Designing a minibinder against a bacterial pyrophosphokinase

The surface this binder covers runs from a helix of the target, across the neighbouring strands and loops, to the edge of another helix. It is rich in lysine and arginine, with leucine, isoleucine and tyrosine among them. The target is bacterial 2-amino-4-hydroxy-6-hydroxymethyldihydropteridine pyrophosphokinase, an enzyme of folate synthesis, and the binder is an 88-residue miniprotein. Every structure here is a computed model, and every effect on binding is predicted from those models rather than measured.

Target sequence: MVKVIIGLGSNLGNRRQNIQQGLKHLTEAGVKIIKISSYLKNPAAEGTAGGKFLNAAVLAETDLEPEPLLTLLHDIEKDSGRPQPHQPKEARILDLDIIYYADRIIDKPDLQIPHPRRLQRRFVMKPAAEAAPDFCDPVLKKPLKDVVRPFQGR

Starting binder: RRLTPFEMFTEYSEEYEREAAKRGYSPRVLRAATKAFMLFFLDYAGALMPDDEDEEYIEVPLSAEEFVDIFFKKLDADPEFQELKRQQ

Computed backbone of the complex, before any changes:
């Protein structure tokens, strides 16, 4: 098994319960959750469809390779993301992202690890560092507690 | 008691690990028990989640010790888990 960091987000319905169902689906699929972050509200939701985001991250272990893991995350999103008849299609019941996969660096059109926009997204990196402060970013060669230090000053 | 999701998971998983260690499970049985614990925990925590997104805390009626005790009583009564232990 290898260590991974998965980001979770929801901006529709009972957002906390949607995240919990995502964690349940991951567990059912054999992904071992090691740490769950606090849930972070995204205050930049003004004017966006579907309302405010609630974000979390998990430190987990898996035997899945990066591509099968991505397929699993997409399948979980599809099972959770069916719009209710009266909800906009752009609203997100559950978003799942691979933020890190061990020390791997992958740059394919449909799979980029570490997540390419992680450093511009406080709502990704703050939960990730809480769940896994000693995890090493393979590009920056730093533990996540040091990667997010500039965000703490903001 | 009021806990954040992070505090609740941390406290409850640590108590589970302490109690599971006492049982001397094989690696295969331990993986099955740990998966079952996580599913049981997530159902419990999910049922306690408030709708209010400004609320950072969960009202938690059971201590970690009480919850884990209930879990192992349920797990030990499960015929599929009993069979898995017999094979270890």
């Amino acid at each position: 098994m290898v260590k991974v960091i998965i980001g979770l987000g929801s901006n529709l319905g009972n957002r906390r319960q949607n995240i919990q169902q995502g964690l349940k689906h991951l567990t059912e699929a054999g992904v071992k959750i090691i740490k769950i972050s606090s849930y972070l509200k995204n205050p930049a939701a003004e004017g966006t469809a579907g309302g405010k985001f609630l974000n979390a991250a998990v430190l987990a272990e898996t035997d899945l390779e990066p591509e099968p893991l991505l397929t699993l995350l997409h399948d979980i999103e599809k099972d959770s993301g069916r719009p209710q008849p009266h909800q906009p299609k752009e609203a997100r019941i559950l978003d799942l992202d691979i933020i890190y996969y061990a020390d791997r660096i992958i740059d394919k059109p449909d799979l980029q690890i570490p997540h390419p926009r992680r450093l511009q997204r406080r709502f990704v990196m703050k939960p990730a560092a809480e769940a896994a402060p000693d995890f090493c970013d393979p590009v920056l060669k730093k533990p996540l507690k040091d990667v997010v230090r500039p965000f703490q000053g903001r | 008691r009021r806990l954040t999701p992070f505090e609740m998971f941390t406290e409850y998983s640590e108590e589970y690990e302490r109690e599971a260690a006492k049982r001397g499970y094989s690696p295969r049985v331990l993986r099955a028990a740990t998966k079952a614990f996580m599913l049981f925990f997530l159902d419990y925590a999910g049922a306690l989640m408030p709708d209010d997104e400004d609320e950072e805390y969960i009202e938690v009626p059971l201590s970690a010790e009480e919850f884990v005790d209930i879990f192992f009583k349920k797990l030990d009564a499960d015929p599929e888990f009993q069979e898995l232990k017999r094979q270890q």

At the start, F6 and F9 in the binder's first helix lie against the target's I34 to S37, with F6 also reaching E130. The binder's second helix sets K35, M38, L39 and L42 against the target's L23, K24, T27, E28 and I33, while binder D43 forms a salt bridge with target K24. An acidic binder loop follows, passing the target's R15, R16 and K41. Each mutant makes one edit to the best design so far and is compared with it.

1. The edit K to L at position 35 lowers predicted affinity. This binder lysine, in the second helix, lies along the target's T27 and E28 and hydrogen bonds to the E28 backbone. Leucine has no side-chain donor and rests against target G30 instead. Farther away, binder M49 loses target Q20, and binder D52 loses its backbone hydrogen bond to target R16. The site seems to suit a long side chain with a polar tip, and the lysine stays.

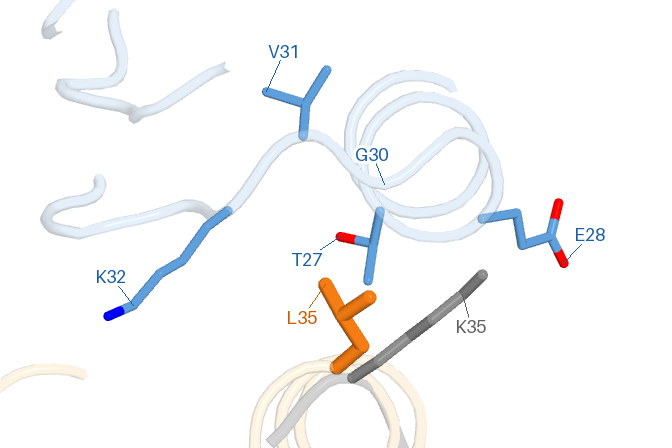
K to L at binder position 35, with the old side chain in gray, the new one in orange, and target T27, E28, G30, V31 and K32 in blue. The close-ups each come from a single predicted structure, whose polar contacts are dashed; the discussion ignores those that don't recur across predictions.

2. With E to D at position 53, predicted affinity is about the same. The binder's loop glutamate lies against target R15, forms a salt bridge with it, and makes backbone hydrogen bonds to target R16 and K41. Aspartate keeps all of this except the bond to K41. The shorter side chain appears to serve equally well, and the edit is not carried forward.

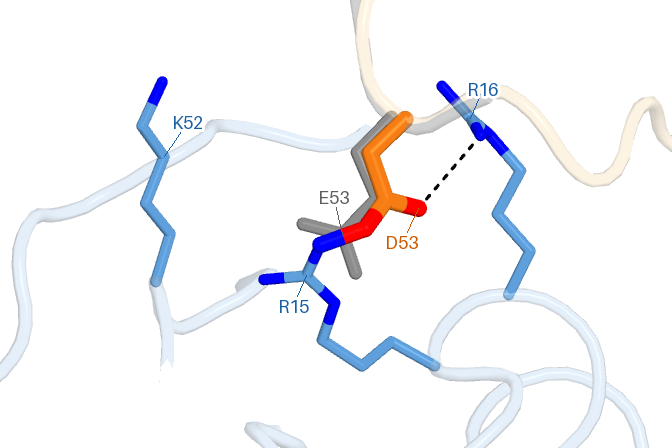
E to D at binder position 53, with target R15, R16 and K52.

3. Changing M to L at position 38 leaves predicted binding essentially unchanged. From the binder's second helix, methionine touches the target's T27 and I33, whereas the branched leucine reaches only T27. Losing I33 at no evident cost suggests that this hydrophobic contact contributes little. The starting design remains the best design so far.

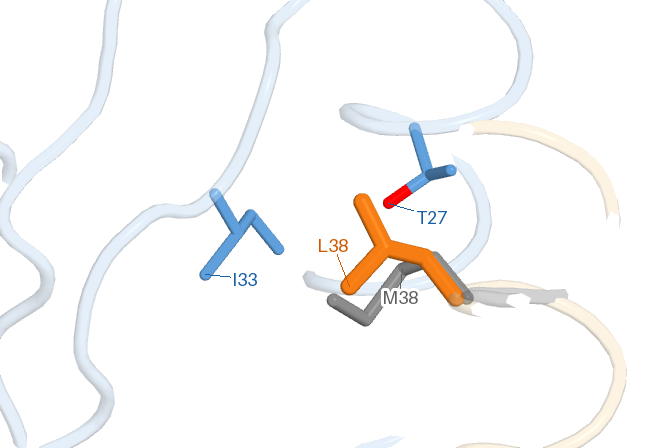
M to L at binder position 38, with target T27 and I33.

4. The mutant with K to N at position 35 is predicted to bind more weakly. Asparagine only grazes target T27, giving up the lysine's contact with target E28 and the hydrogen bond to its backbone. It is polar but short, so, taken with the leucine result, it suggests that reach matters here, perhaps along with positive charge near a glutamate. The binder keeps its lysine.

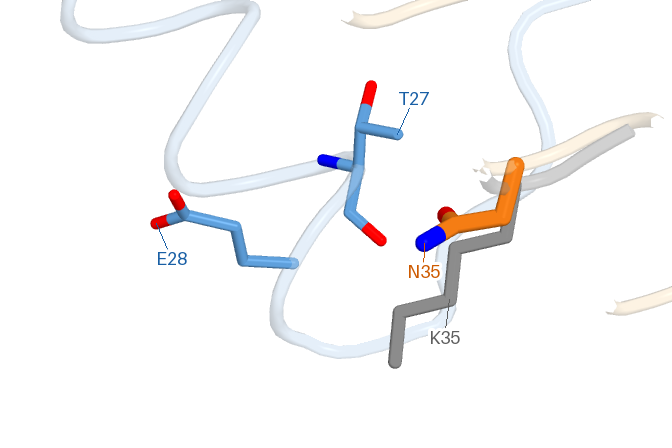
K to N at binder position 35, with target T27 and E28.

5. The edit E to L at position 56 raises predicted affinity. This binder loop glutamate only brushes the target's R16 and K41, so its charge has no firm partner. Leucine settles against target Y39, and binder T4 gains a hydrogen bond to target S38. The likely benefit is that a loosely engaged acid gives way to a nonpolar side chain suited to an aromatic ring. This mutant becomes the best design so far.

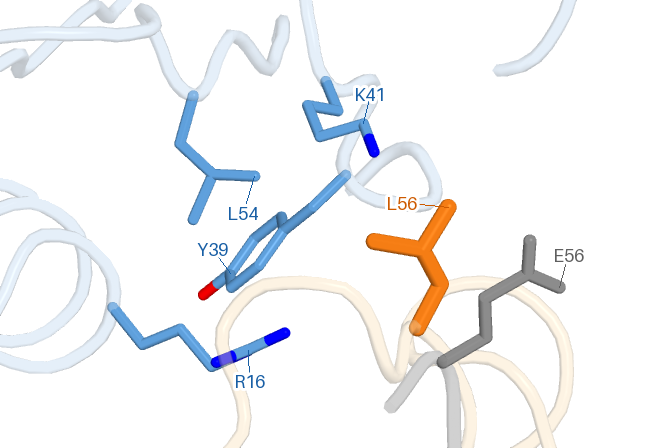
E to L at binder position 56, with target R16, Y39, K41 and L54.

6. For D to N at position 51, predicted affinity hardly moves. The aspartate, in the same binder loop, makes only glancing contact with target R16, and asparagine has no consistent contact with the target. Removing this charge seems to matter little, as one would expect at the fringe of an interface. The edit is set aside.

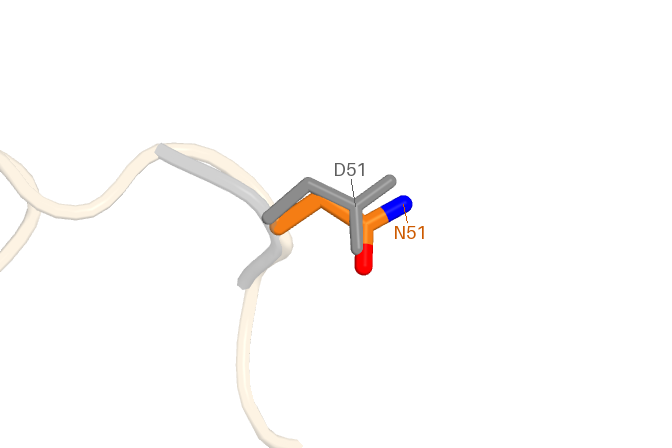
D to N at binder position 51, with no target residue near enough to be drawn.

7. With L to E at position 42, the binder is predicted to bind far more weakly. In the best design so far, this second-helix leucine nestles against the target's L23 and K24 and makes a backbone hydrogen bond to target Q20. The mutant has no reliably modelled placement on the target, so its contacts cannot be read. A plausible explanation is that glutamate removes hydrophobic packing and brings a charge into a site where it is costly to bury, even beside a lysine. Leucine is retained.

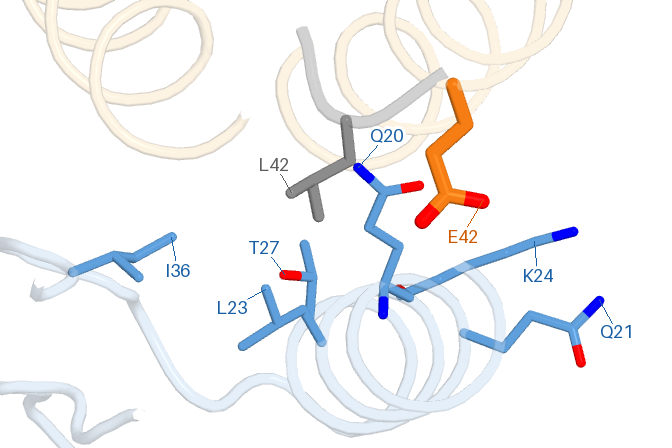
L to E at binder position 42, with target Q20, Q21, L23, K24, T27 and I36.

8. Predicted affinity is lower after E to L at position 53. The binder's glutamate has a salt bridge with target R15 and a backbone hydrogen bond to target R16. Leucine simply leans against R15, and the hydrogen bond between binder T4 and target S38 also disappears. A hydrophobic side chain may be a poor match for this polar part of the surface, though the mutant does not show which loss matters. It is not kept.

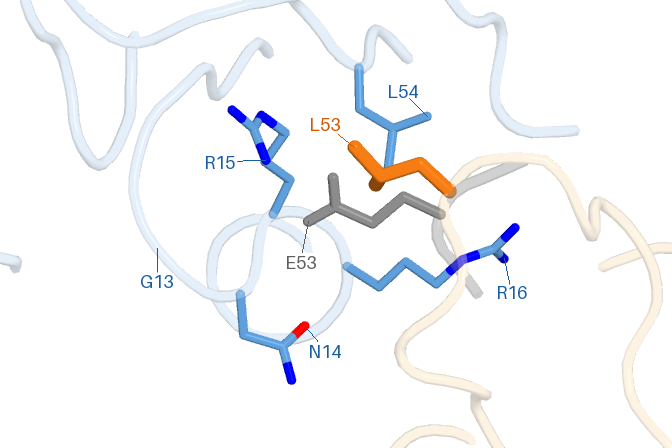
E to L at binder position 53, with target G13, N14, R15, R16 and L54.

9. Changing T to V at position 10 gives weaker predicted binding. The edit swaps a hydroxyl for a methyl group in the binder's first helix, and both residues only skim the target's K35. Binder T4 again loses its hydrogen bond to target S38, which may reflect a small shift of the helix, but the contacts at position 10 do not themselves explain the result. Threonine stays.

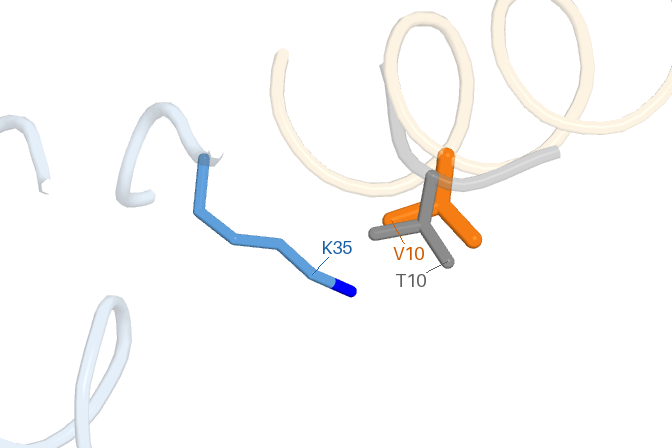
T to V at binder position 10, with target K35.

10. The mutant with M to Q at position 38 is predicted to bind more tightly. In the best design so far, the binder's methionine touches target T27, I33 and I36. Glutamine keeps only I33, but both lies against it and hydrogen bonds to its backbone. Since leucine made no difference here, the gain probably comes from the amide finding a main-chain partner on the target's strand, which neither hydrophobic side chain could offer. The edit joins L56 in the best design so far.

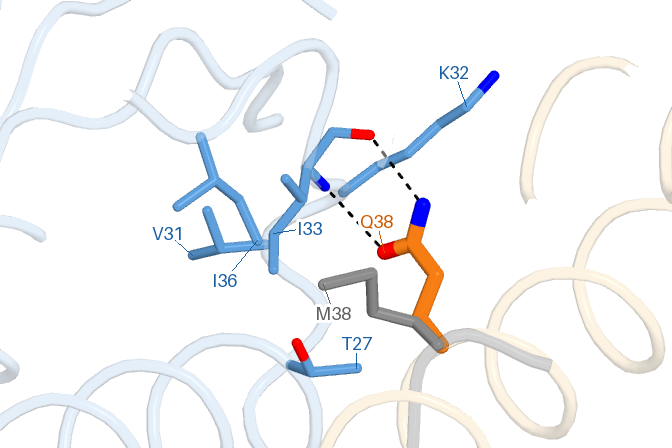
M to Q at binder position 38, with target T27, V31, K32, I33 and I36.

11. Predicted affinity is higher with P to M at position 5. Proline, at the start of the binder's first helix, touches target Y39, while the longer methionine spans both Y39 and I36. Its binder neighbours also draw in, with T4 and F6 now lying against target S38, and T10 against target K35. A flexible nonpolar side chain appears to fill this patch more fully and help seat the helix. The best design so far now carries M5, Q38 and L56.

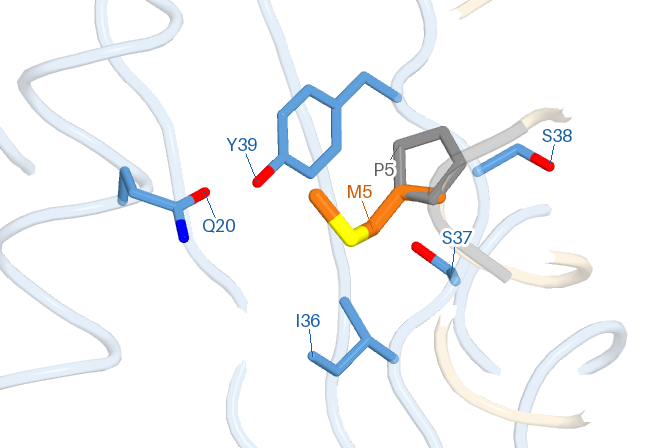
P to M at binder position 5, with target Q20, I36, S37, S38 and Y39.

12. The edit D to E at position 51 has no appreciable effect on predicted affinity. Like the binder's aspartate, the longer glutamate only grazes target R16. Together with the asparagine mutant, this suggests that neither charge nor length counts for much at this loop position. The aspartate is left in place.

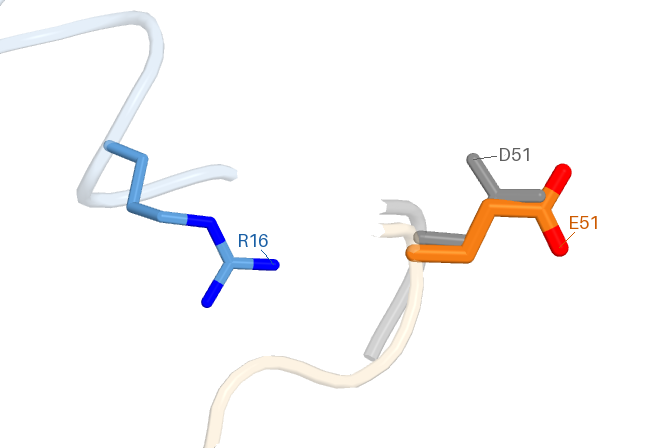
D to E at binder position 51, with target R16.

13. With F to Y at position 6, the binder is predicted to bind about as tightly as before. Its first-helix phenylalanine covers the target's I36, S37, S38 and E130. Tyrosine covers the same residues and extends to target K35, but its hydroxyl gains no hydrogen bond. The shared ring probably does the work, and the edit is not adopted.

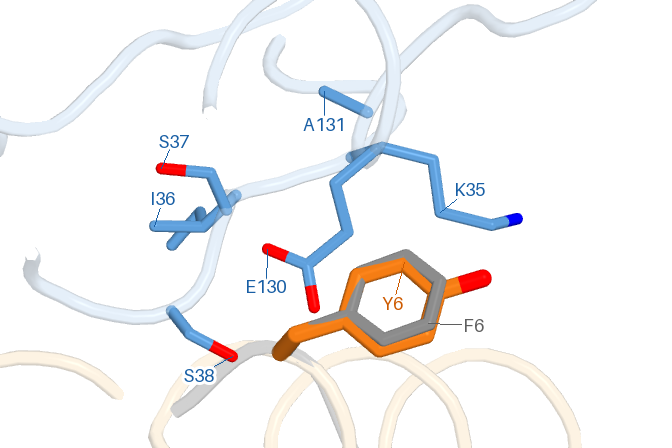
F to Y at binder position 6, with target K35, I36, S37, S38, E130 and A131.

14. Changing L to Q at position 42 reduces predicted affinity. Glutamine still touches target L23 and makes a new hydrogen bond to target T27, but it loses the leucine's contact with target K24 and the backbone bond to target Q20. Binder T4 and F6 also stop packing against target S38, and binder D54 loses a backbone hydrogen bond to target K41. Even an uncharged polar group with a partner seems unable to replace the hydrophobic fit, so leucine stays.

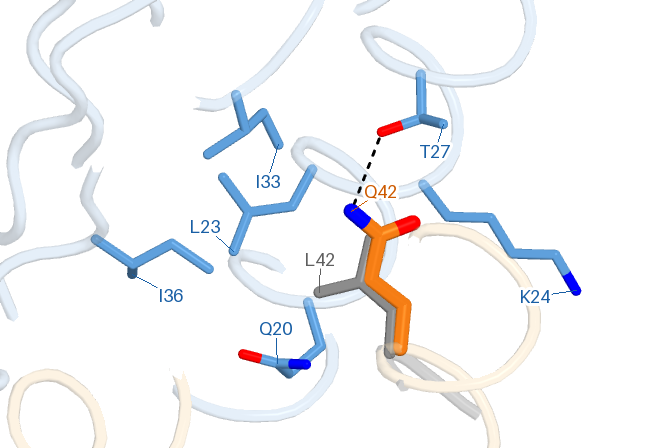
L to Q at binder position 42, with target Q20, L23, K24, T27, I33 and I36.

15. After E to K at position 53, predicted affinity is roughly unchanged. The salt bridge to target R15 goes, and lysine only brushes R15 and R16. The binder's loop gains backbone hydrogen bonds, from M49 to target N14 and Q17 and from P50 to target N14. Meanwhile binder T10 slips off target K35, and the backbone bonds from binder L42 to target Q20 and binder D54 to target K41 are lost. These changes may offset one another. With aspartate and lysine tolerated but leucine disfavored, the position seems to need polarity more than this particular salt bridge. Glutamate is retained.

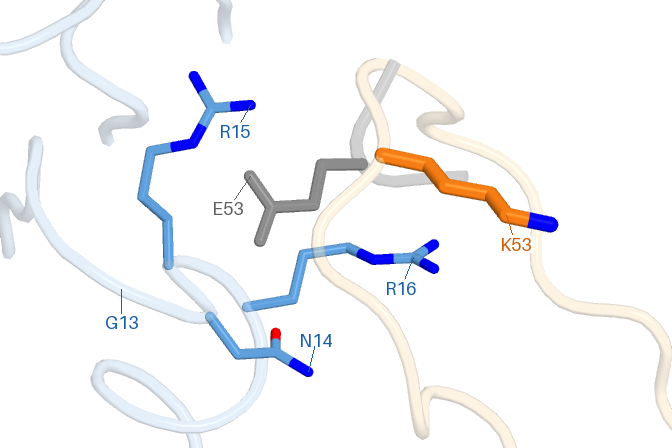
E to K at binder position 53, with target G13, N14, R15 and R16.

16. The mutant with L to T at position 42 has lower predicted affinity. Threonine keeps contact with target K24 but no longer reaches target L23, and the backbone bond to target Q20 is gone. Binder T10 also loses target K35, and binder L39 loses target E28. All the replacements tried here are more polar than leucine, and their results together point to a site that needs nonpolar bulk. The edit is dropped.

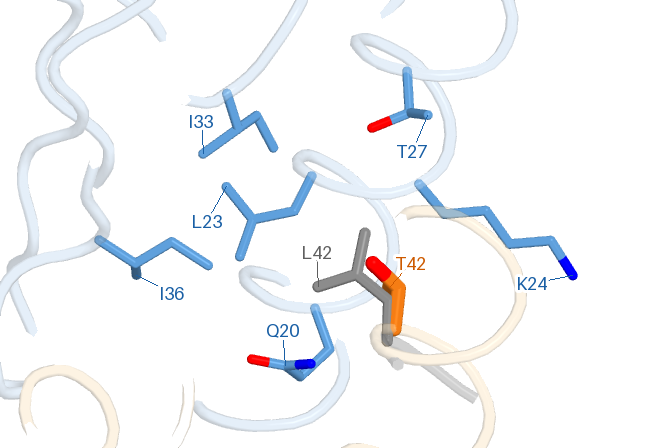
L to T at binder position 42, with target Q20, L23, K24, T27, I33 and I36.

17. For D to E at position 52, predicted binding stays about level. The binder's loop aspartate makes a backbone hydrogen bond to target R16, whereas glutamate only grazes that residue. The bond may be dispensable because binder P50 and E55 also hold R16 through their backbones. The edit is not carried forward.

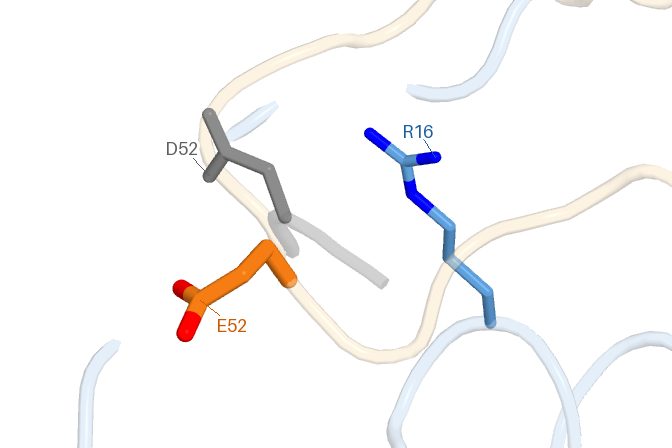
D to E at binder position 52, with target R16.

The overall best design is the one from mutant 11, combining E to L at position 56, M to Q at position 38 and P to M at position 5. It is predicted to bind far more tightly than the starting design, and its interface is modelled with confidence.

Final binder: RRLTMFEMFTEYSEEYEREAAKRGYSPRVLRAATKAFQLFFLDYAGALMPDDEDELYIEVPLSAEEFVDIFFKKLDADPEFQELKRQQ

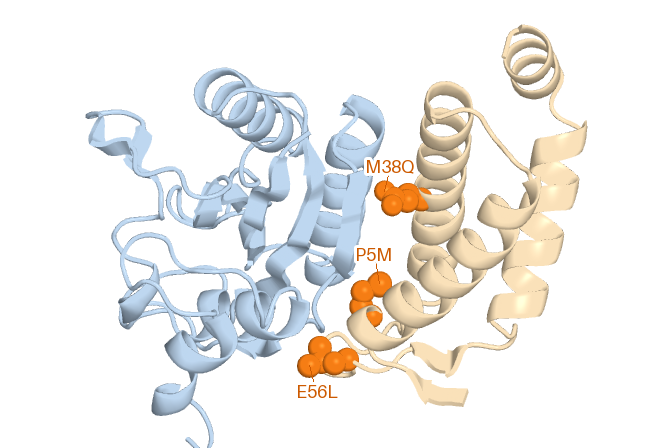
The whole final complex, with the target in pale blue, the binder in pale orange, and the side chains that differ from the start as orange spheres.

For this target, the predictions favor nonpolar side chains over its hydrophobic patches: leucine at binder position 42 against target L23 and K24, methionine at 5 across target I36 and Y39, and leucine at 56 against target Y39 and K41. An aromatic ring at binder position 6, either phenylalanine or tyrosine, suits the target's I36 to S38. Where the target offers backbone partners, the predictions favor long side chains with polar tips, namely lysine at binder position 35 for target E28 and glutamine at 38 for target I33.

Binder F9, L39, D43 and D54 also contribute modelled contacts, the last two through salt bridges to target lysines, but their side chains are untested. The binder's loop holds target R16 largely through its backbone, and it tolerates conservative edits at 51 and 52 and either charge at 53. The predictions argue against a polar residue at binder position 42, above all glutamate, and against shorter, uncharged residues at 35, leucine at 53 and valine at 10.